Designing an antibody Fv against a bacterial DUF1778 domain-containing protein

The target is a bacterial DUF1778 domain-containing protein: MSYREQKKFLEELRKQEFRMSPKDGDVFKMFVKRDKDEEEFDTVSFAKLKELYDKYITNRPKPTAEELFRKFTGNK

The starting Fv, numbered sequentially along each chain: VH: QVQLQESGPGLVKPSQTLSLTCSFSGFLTRRYSMRIGWIRQPSGKGLEWLAHISRSDDKSYNPSLKSRLTISKDTSKNQVSLKITSVTAADTAVYFCAHLRGFTGYFDYWGQGTLVTVSS VL: DIQMTQSTSSLSASVGDRVTITCRASQSISKNLNWYQQKPGKAVKLLIYYTSYLHSGVPSRFSGSGSGTDYTLTISSLQQEDFATYFCQQGDSSPLTFGQGTKLEIK

Computed backbone of the complex, before any changes:
């Protein structure tokens, strides 16, 4: 894992932060702090970052038909 | 190569403030961030985490000691300092600084330790 | 706070023995369990982080396993230089906490 890949994952994840659960959001904020300190993540930290990346980028939950319907109609 | 060395007073009187300094090197060449913690060990006893501080000045303290602890850094000197106020004989220990890595964390490199004795 | 318990404070063994040291957490720590070696007058050394990852320069005779609350450190064939005190430590949540240690002595 390269430092460049770490930066890329964090940049992409930042765009999905509003979708994260409170627990996942706290985890993400901790990664952002460590990256801001220019820390290159170890194997275990990168695996945890990749799990978060897979959850919110690779395997991003798609809106349900009900959620799309609510958005399009303005109906609650 | 990551290296850490503790510096302390050796002897401190009860009720005074104990001041410790950790000098470190080797972090920039290996992309290690400065995240330094303090751990102490009373004679013949276990290890107790005290505090840690990051490059961006994020600080964590052991809640059992938080009111007496102050951790700080001087990045221009590659130093991290710890102060413990109102010391008693219970604060007599070997004090280590160590590099903290990982998620919440583990200590991958330690100093040799410095003995501090609290005695009248 | 998460309490770490090493039920054995002292263990006697001979060179060549397989040695197992155990560590129990008061709640699940999700494999965030680290092992350290301490010899008198020496800096503490990290052996294993996150249950089973060997730190750089640690001999392959050291291994770790466990999950949930129960963790072990194993030395497959004890060497003379392995006589030391061994500590576990959880890194799952603050405050970071250590076991009391297990002293490994010559039989």

All structures and binding effects here come from computation, not from measurement.

The first mutant changes the heavy chain, with phenylalanine in place of Arg35, glutamate in place of Arg55, asparagine in place of Arg101 and aspartate in place of Gly102. The predicted effect on binding is detrimental, so the starting design remains the baseline. There, heavy Arg35 forms a salt bridge with target Glu39, while heavy Arg55 and Arg101 hydrogen-bond to the target backbone at Asp37 and Glu40. The mutant cannot be placed reliably, but trading positive charge for negative plausibly suits this acidic stretch poorly.

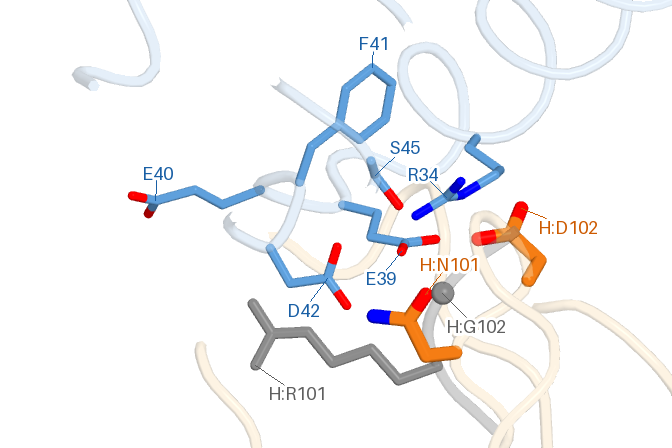
Heavy Asn101 and Asp102 overlaid on the baseline pose near target Arg34, Glu39, Glu40 and Asp42, with old side chains gray, new ones orange and target residues blue. Each close-up shows one of several predicted models, with close polar atoms joined by dashes; only those that persist from model to model count as bonds in the text.

Arginine in place of light Asp92 is likely neutral for binding, relative to the baseline, and is not kept. Neither residue makes lasting contact with the target from this CDR-L3 position, which may explain why reversing the charge matters little.

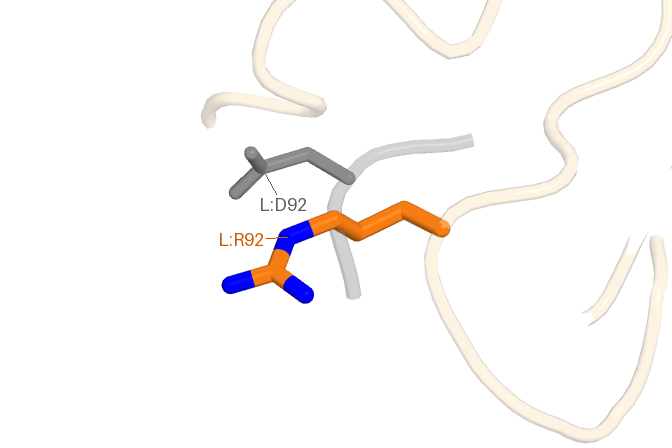
Arginine in place of light Asp92, with no target residue near enough to draw.

With aspartate in place of light Tyr50, affinity for the target will probably decrease, so the tyrosine stays. Its ring, in CDR-L2, rests against target Val44 and Lys48. The mutant's pose is uncertain, but a short, charged side chain is presumably a poor cover for the nonpolar valine.

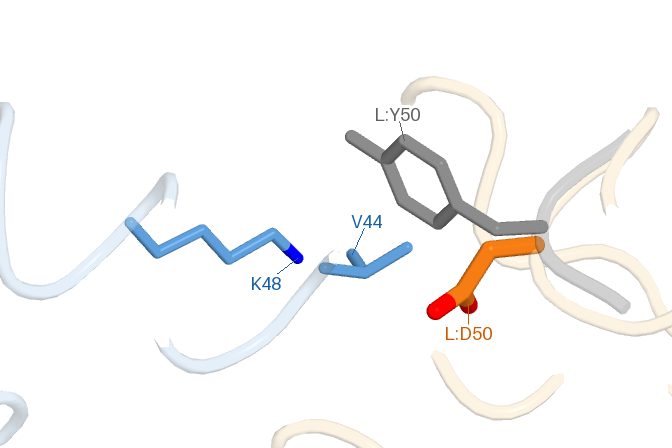
Aspartate in place of light Tyr50, beside target Val44 and Lys48.

The next mutant has lysine in place of heavy Arg31, arginine in place of heavy Ser33, glutamine in place of heavy Gly105 and aspartate in place of light Ser30. The computed effect on binding is favorable, and it becomes the baseline. In CDR-H1, Ser33 touches target Asp37 and Glu39, whereas the longer Arg33 also reaches Glu38 and hydrogen-bonds to its backbone. Heavy Lys31 gives up the arginine's contacts with target Tyr3 and Glu40, while heavy Gln105 and light Asp30 only graze the target.

Nearby, heavy Arg35 gains a salt bridge to target Asp37, and heavy Arg101 lets go of target Glu40 and Asp42. Closer engagement of the acidic stretch may explain the gain, though no single replacement can be credited.

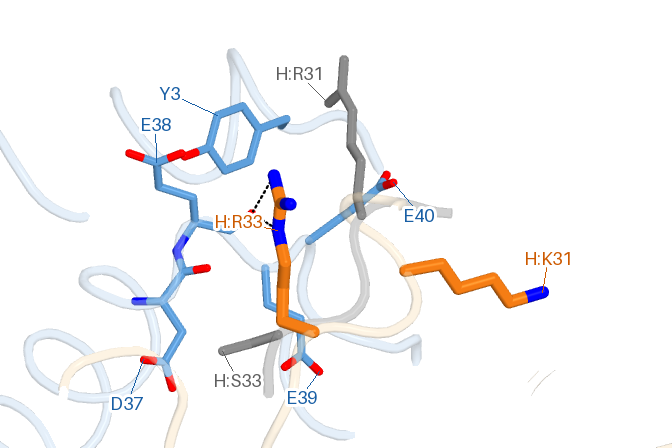
Arginine in place of heavy Ser33 and lysine in place of heavy Arg31, with target Tyr3 and Asp37 through Glu40.

On this new baseline, arginine in place of light Asp92 is again likely neutral for binding and is set aside. The position still has no stable partner, and heavy Phe103 loses contact with target Val27 at no evident cost.

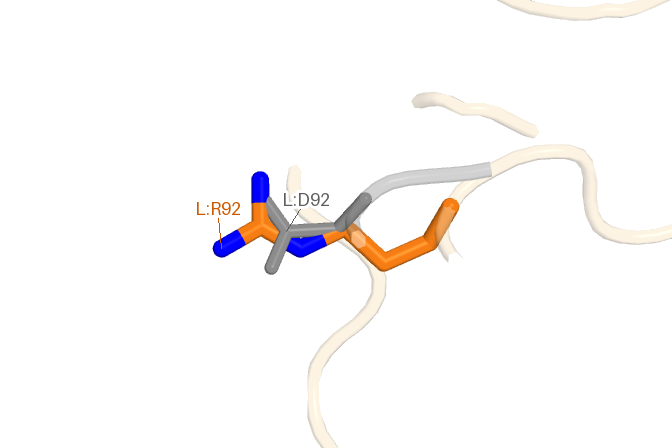
Arginine in place of light Asp92, with no target residue within drawing range.

With lysine in place of heavy Arg30, threonine in place of heavy Ser56, tyrosine in place of light Asp30 and glutamine in place of light Tyr53, affinity will probably fall sharply. The baseline stands. In it, heavy Arg30 lies against target Tyr3, heavy Ser56 hydrogen-bonds to target Asp37, and light Tyr53 covers target Val44. Any of these could be disturbed, but without a dependable model the cause stays open.

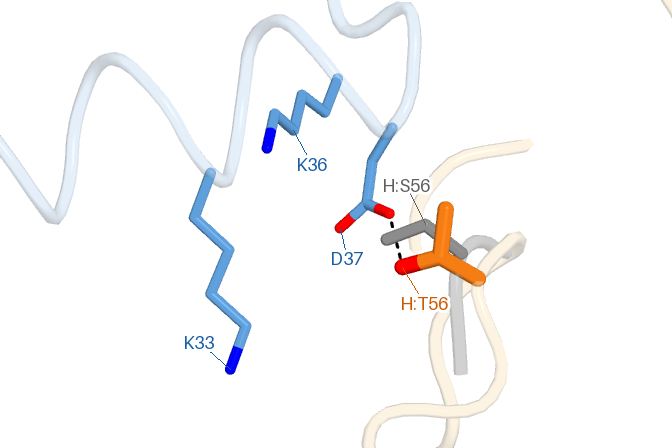
Threonine in place of heavy Ser56, near target Lys33, Lys36 and Asp37.

Another mutant combines serine in place of heavy Leu28, alanine in place of heavy Arg33, lysine in place of heavy Gly102 and glycine in place of light Thr51. The predicted effect on binding is strongly detrimental, and it is discarded. No clear pose emerges. Alanine presumably cannot span target Asp37 through Glu39 as arginine does, and lysine adds positive charge where the glycine backbone bonds to target Arg34. The other replaced residues have no persistent target contacts.

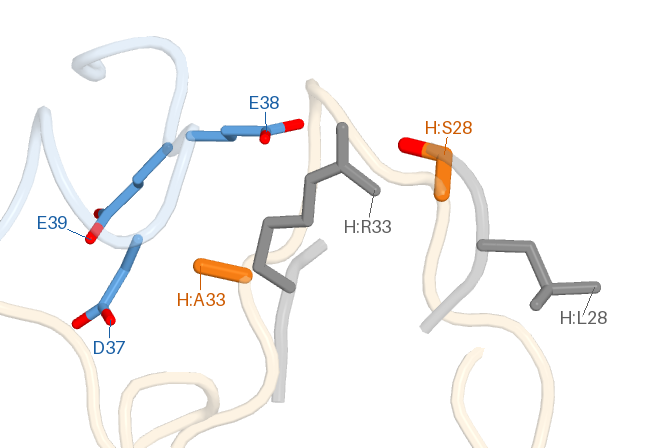
Alanine in place of heavy Arg33 and serine in place of heavy Leu28, with target Asp37, Glu38 and Glu39.

Histidine in place of heavy Ser56, glutamine in place of both heavy Asp58 and heavy Arg101, and leucine in place of light Tyr53 are together likely very detrimental to binding, and are dropped. Neutral glutamines cannot keep the salt bridges from heavy Asp58 to target Lys33 and from heavy Arg101 to target Glu39, and histidine may crowd target Asp37. These are inferences from the baseline, since the mutant's placement is unresolved.

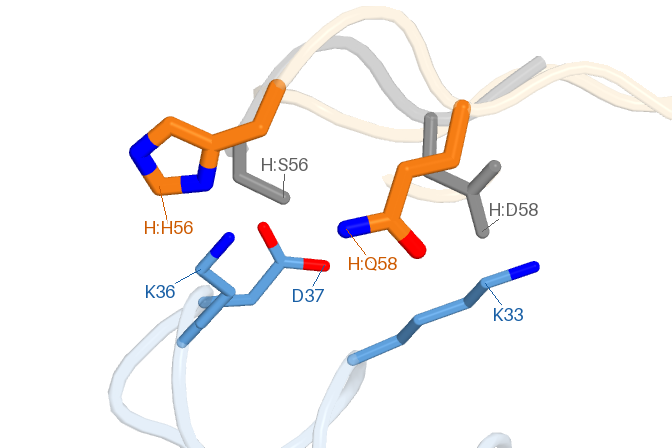
Histidine in place of heavy Ser56 and glutamine in place of heavy Asp58, near target Lys33, Lys36 and Asp37.

With tyrosine in place of heavy Arg35, affinity will probably stay put, and the baseline is unchanged. The arginine pairs with target Asp37 and Glu39 but also presses against the like-charged target Arg34. Tyrosine keeps only the packing on Arg34, and heavy Gly102 loses its backbone bond to that residue. Relief from repulsion may offset the lost attractions.

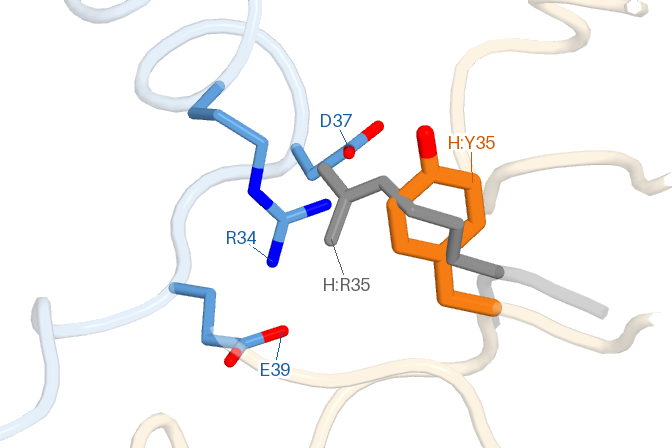
Tyrosine in place of heavy Arg35, with target Arg34, Asp37 and Glu39.

The modelled effect of glutamate in place of heavy Gly102 on binding is neutral, so glycine stays. In CDR-H3, the glutamate preserves the backbone hydrogen bond to target Arg34 and adds packing on target Met30. Among other shifts, heavy Phe103 leaves Met30 and heavy Ser54 loses its bond to target Asp37, so gains and losses seem to cancel.

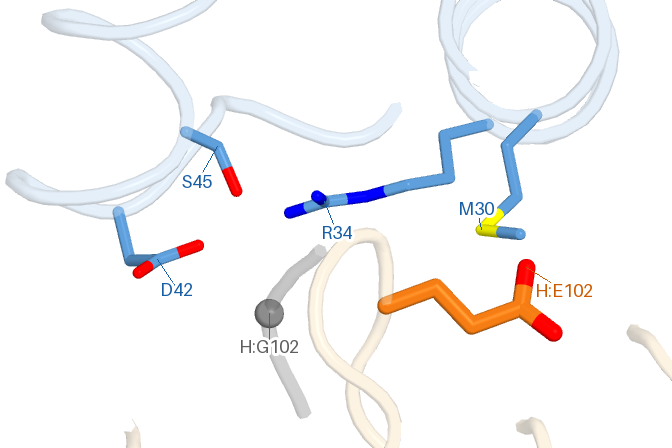
Glutamate in place of heavy Gly102, among target Met30, Arg34, Asp42 and Ser45.

Leucine in place of heavy Thr29 is likely detrimental to binding and is not adopted. The contacts do not explain this: the CDR-H1 threonine has no regular partner on the target, and the mutant yields no trustworthy pose.

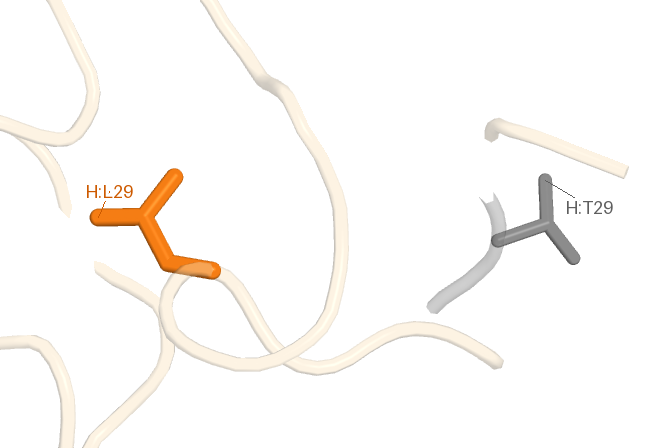
Leucine in place of heavy Thr29, overlaid on the baseline pose, with no target residue close enough to show.

With aspartate in place of heavy Ser56, tryptophan in place of both heavy Asp58 and light Tyr50, and valine in place of heavy Phe103, affinity will probably decrease. The baseline is retained. Its Phe103 nestles among target Val27, Met30, Phe31, Ser45 and Lys48, a site valine may underfill. The mutant also puts an acid beside target Asp37 and removes the charged partner of target Lys33. Its structure is too uncertain to separate these possibilities.

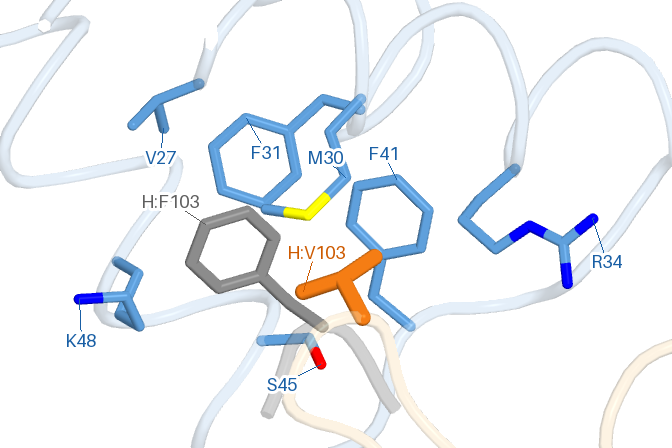
Valine in place of heavy Phe103, with target Val27, Met30, Phe31, Ser45 and Lys48.

The expected effect of lysine in place of heavy Arg35 on binding is detrimental, so arginine remains. Lysine keeps the charge but holds none of the contacts with target Arg34, Asp37 or Glu39. Heavy Arg101 and Gly102 also lose their links to target Glu39 and Arg34, respectively. Since tyrosine is tolerated, a broad, flat group that reaches the target may matter more here than charge alone.

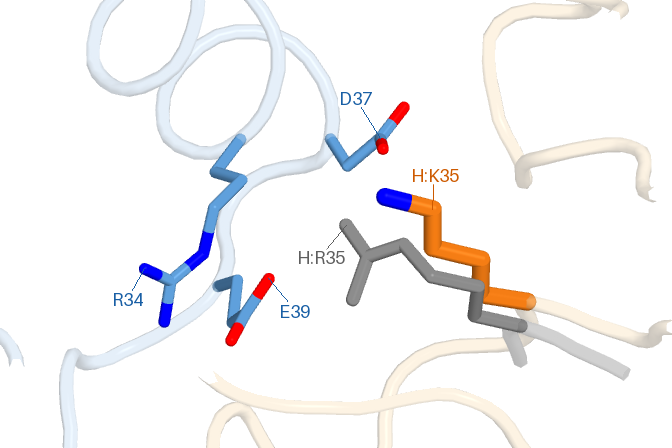
Lysine in place of heavy Arg35, with target Arg34, Asp37 and Glu39.

In the heavy chain, arginine in place of Lys31, alanine in place of Arg33, lysine in place of Arg101 and proline in place of Phe103 are jointly likely to be highly detrimental to binding. None is carried forward. The mutant has no well-defined pose, but it removes both the arginine lying along target Asp37 through Glu39 and the ring against target Phe31. Proline could also disrupt the backbone hydrogen bond to target Ser45.

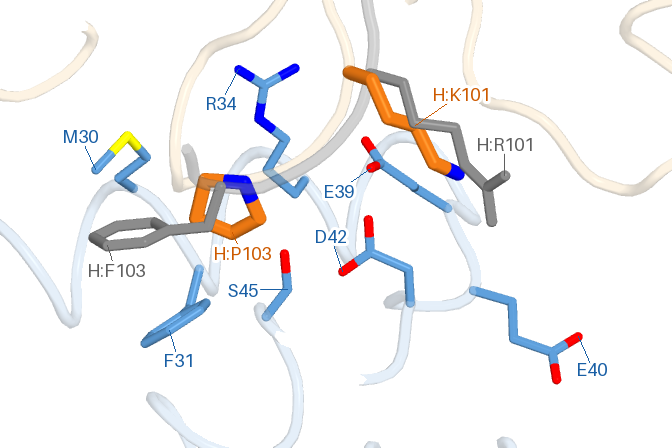
Proline in place of heavy Phe103 and lysine in place of heavy Arg101, near target Met30, Phe31, Glu39 and Ser45.

With glutamate in place of heavy Ser56, affinity will probably drop, and serine is kept. This CDR-H2 serine bonds to target Asp37 through both backbone and hydroxyl. Glutamate retains the backbone bond but sets a negative charge beside the aspartate, making repulsion a reasonable explanation. Heavy Arg33 also loses its bond to the backbone of target Glu38.

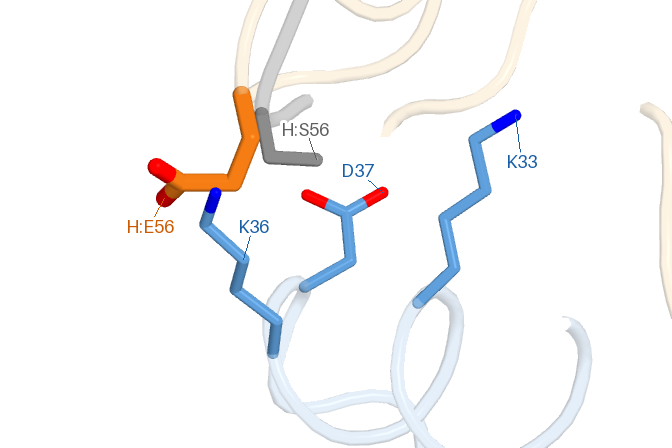
Glutamate in place of heavy Ser56, beside target Lys33, Lys36 and Asp37.

The predicted effect of threonine in place of light Asn32 on binding is favorable, and this mutant becomes the baseline. The CDR-L1 asparagine only brushes target Lys48, and threonine makes no sustained contact, so the benefit appears indirect. Heavy Arg30, Phe103 and Gln105 gain packing on target Glu40, Val44 and Met30, respectively. Other contacts lapse, including the salt bridge from heavy Arg101 to target Glu39.

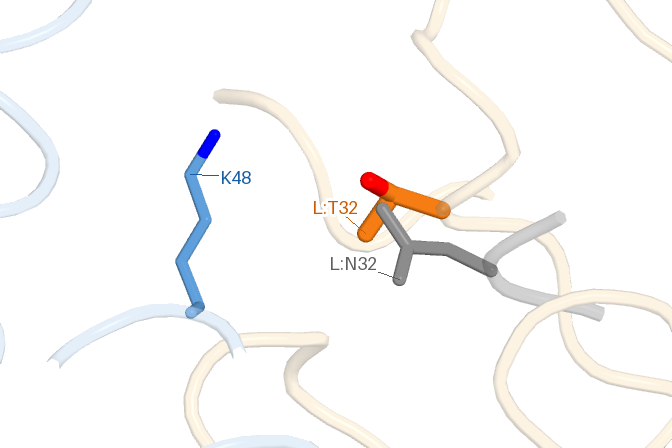
Threonine in place of light Asn32, near target Lys48.

Glycine in place of heavy Arg101 is likely beneficial for binding, relative to that baseline, and is carried forward. By now the arginine merely skims target Arg34, Glu39 and Asp42. Glycine holds no contact itself, but heavy Arg35 regains packing on target Arg34. Removing a bulky, underused positive side chain near that target arginine may let the loops settle more comfortably.

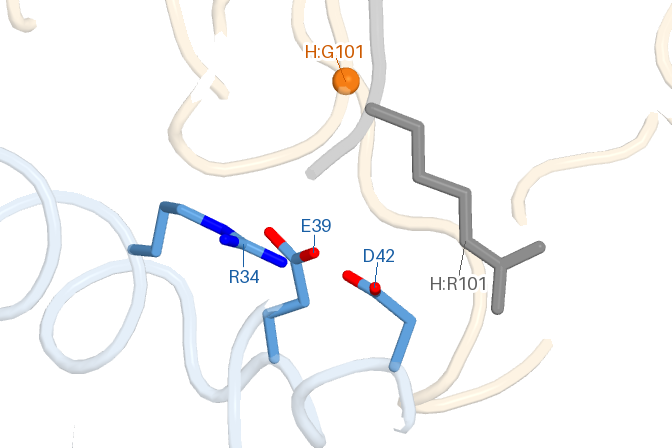
Glycine in place of heavy Arg101, with target Arg34, Glu39 and Asp42.

With glutamate in place of heavy Gly102 on this baseline, affinity will probably decrease greatly, so glycine is retained. The glycine lightly touches target Arg34, Asp42 and Ser45, and the mutant cannot be positioned with confidence. The same replacement was neutral earlier. Perhaps heavy Arg101 then balanced the acid's charge near target Asp42, although light residue 32 has also changed since.

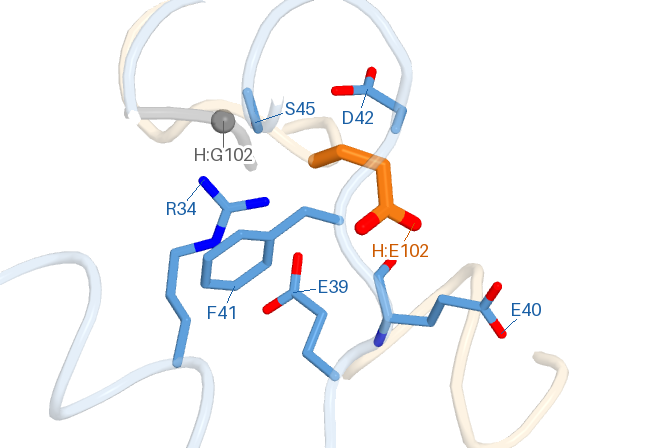
Glutamate in place of heavy Gly102, near target Arg34, Glu39, Asp42 and Ser45.

The best design carries heavy Lys31, Arg33, Gly101 and Gln105 with light Asp30 and Thr32. It is predicted to bind far better than the start, with moderate confidence in the modelled interface.

Its sequence: VH: QVQLQESGPGLVKPSQTLSLTCSFSGFLTRKYRMRIGWIRQPSGKGLEWLAHISRSDDKSYNPSLKSRLTISKDTSKNQVSLKITSVTAADTAVYFCAHLGGFTQYFDYWGQGTLVTVSS VL: DIQMTQSTSSLSASVGDRVTITCRASQSIDKTLNWYQQKPGKAVKLLIYYTSYLHSGVPSRFSGSGSGTDYTLTISSLQQEDFATYFCQQGDSSPLTFGQGTKLEIK

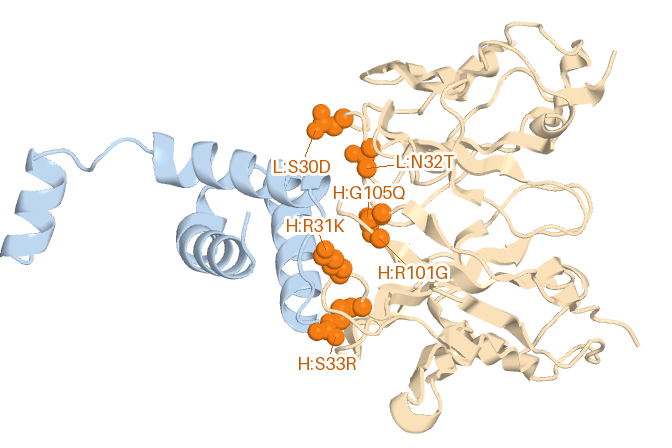
The whole final complex, with the target pale blue, the binder pale orange and side chains that differ from the start as orange spheres.

The predictions favor a binder that meets target Asp37 through Glu40 with long basic side chains and small hydrogen-bond donors: heavy Arg30, Arg33 and Arg55, together with heavy Ser54 and Ser56. Heavy position 35 accepts arginine or tyrosine better than lysine. The binder's acids sit opposite target lysines, heavy Asp58 at Lys33 and, in the final model, light Asp92 at Lys23, although the latter acid was replaceable earlier.

On the target's helices, the predictions favor aromatic rings, with heavy Phe103 against target Phe31, Val44, Ser45 and Lys48, and light Tyr49, Tyr50 and Tyr53 around target Val44. Heavy Gln105 covers target Met30, while small residues suit heavy 101 and 102 and light 32. The models argue against acids at heavy 56 or light 50, glutamate at heavy 102 once Arg101 is gone, and leucine at heavy 29. Shrinking heavy Arg33 or Phe103 also looks unfavorable, though that evidence comes only from combined replacements.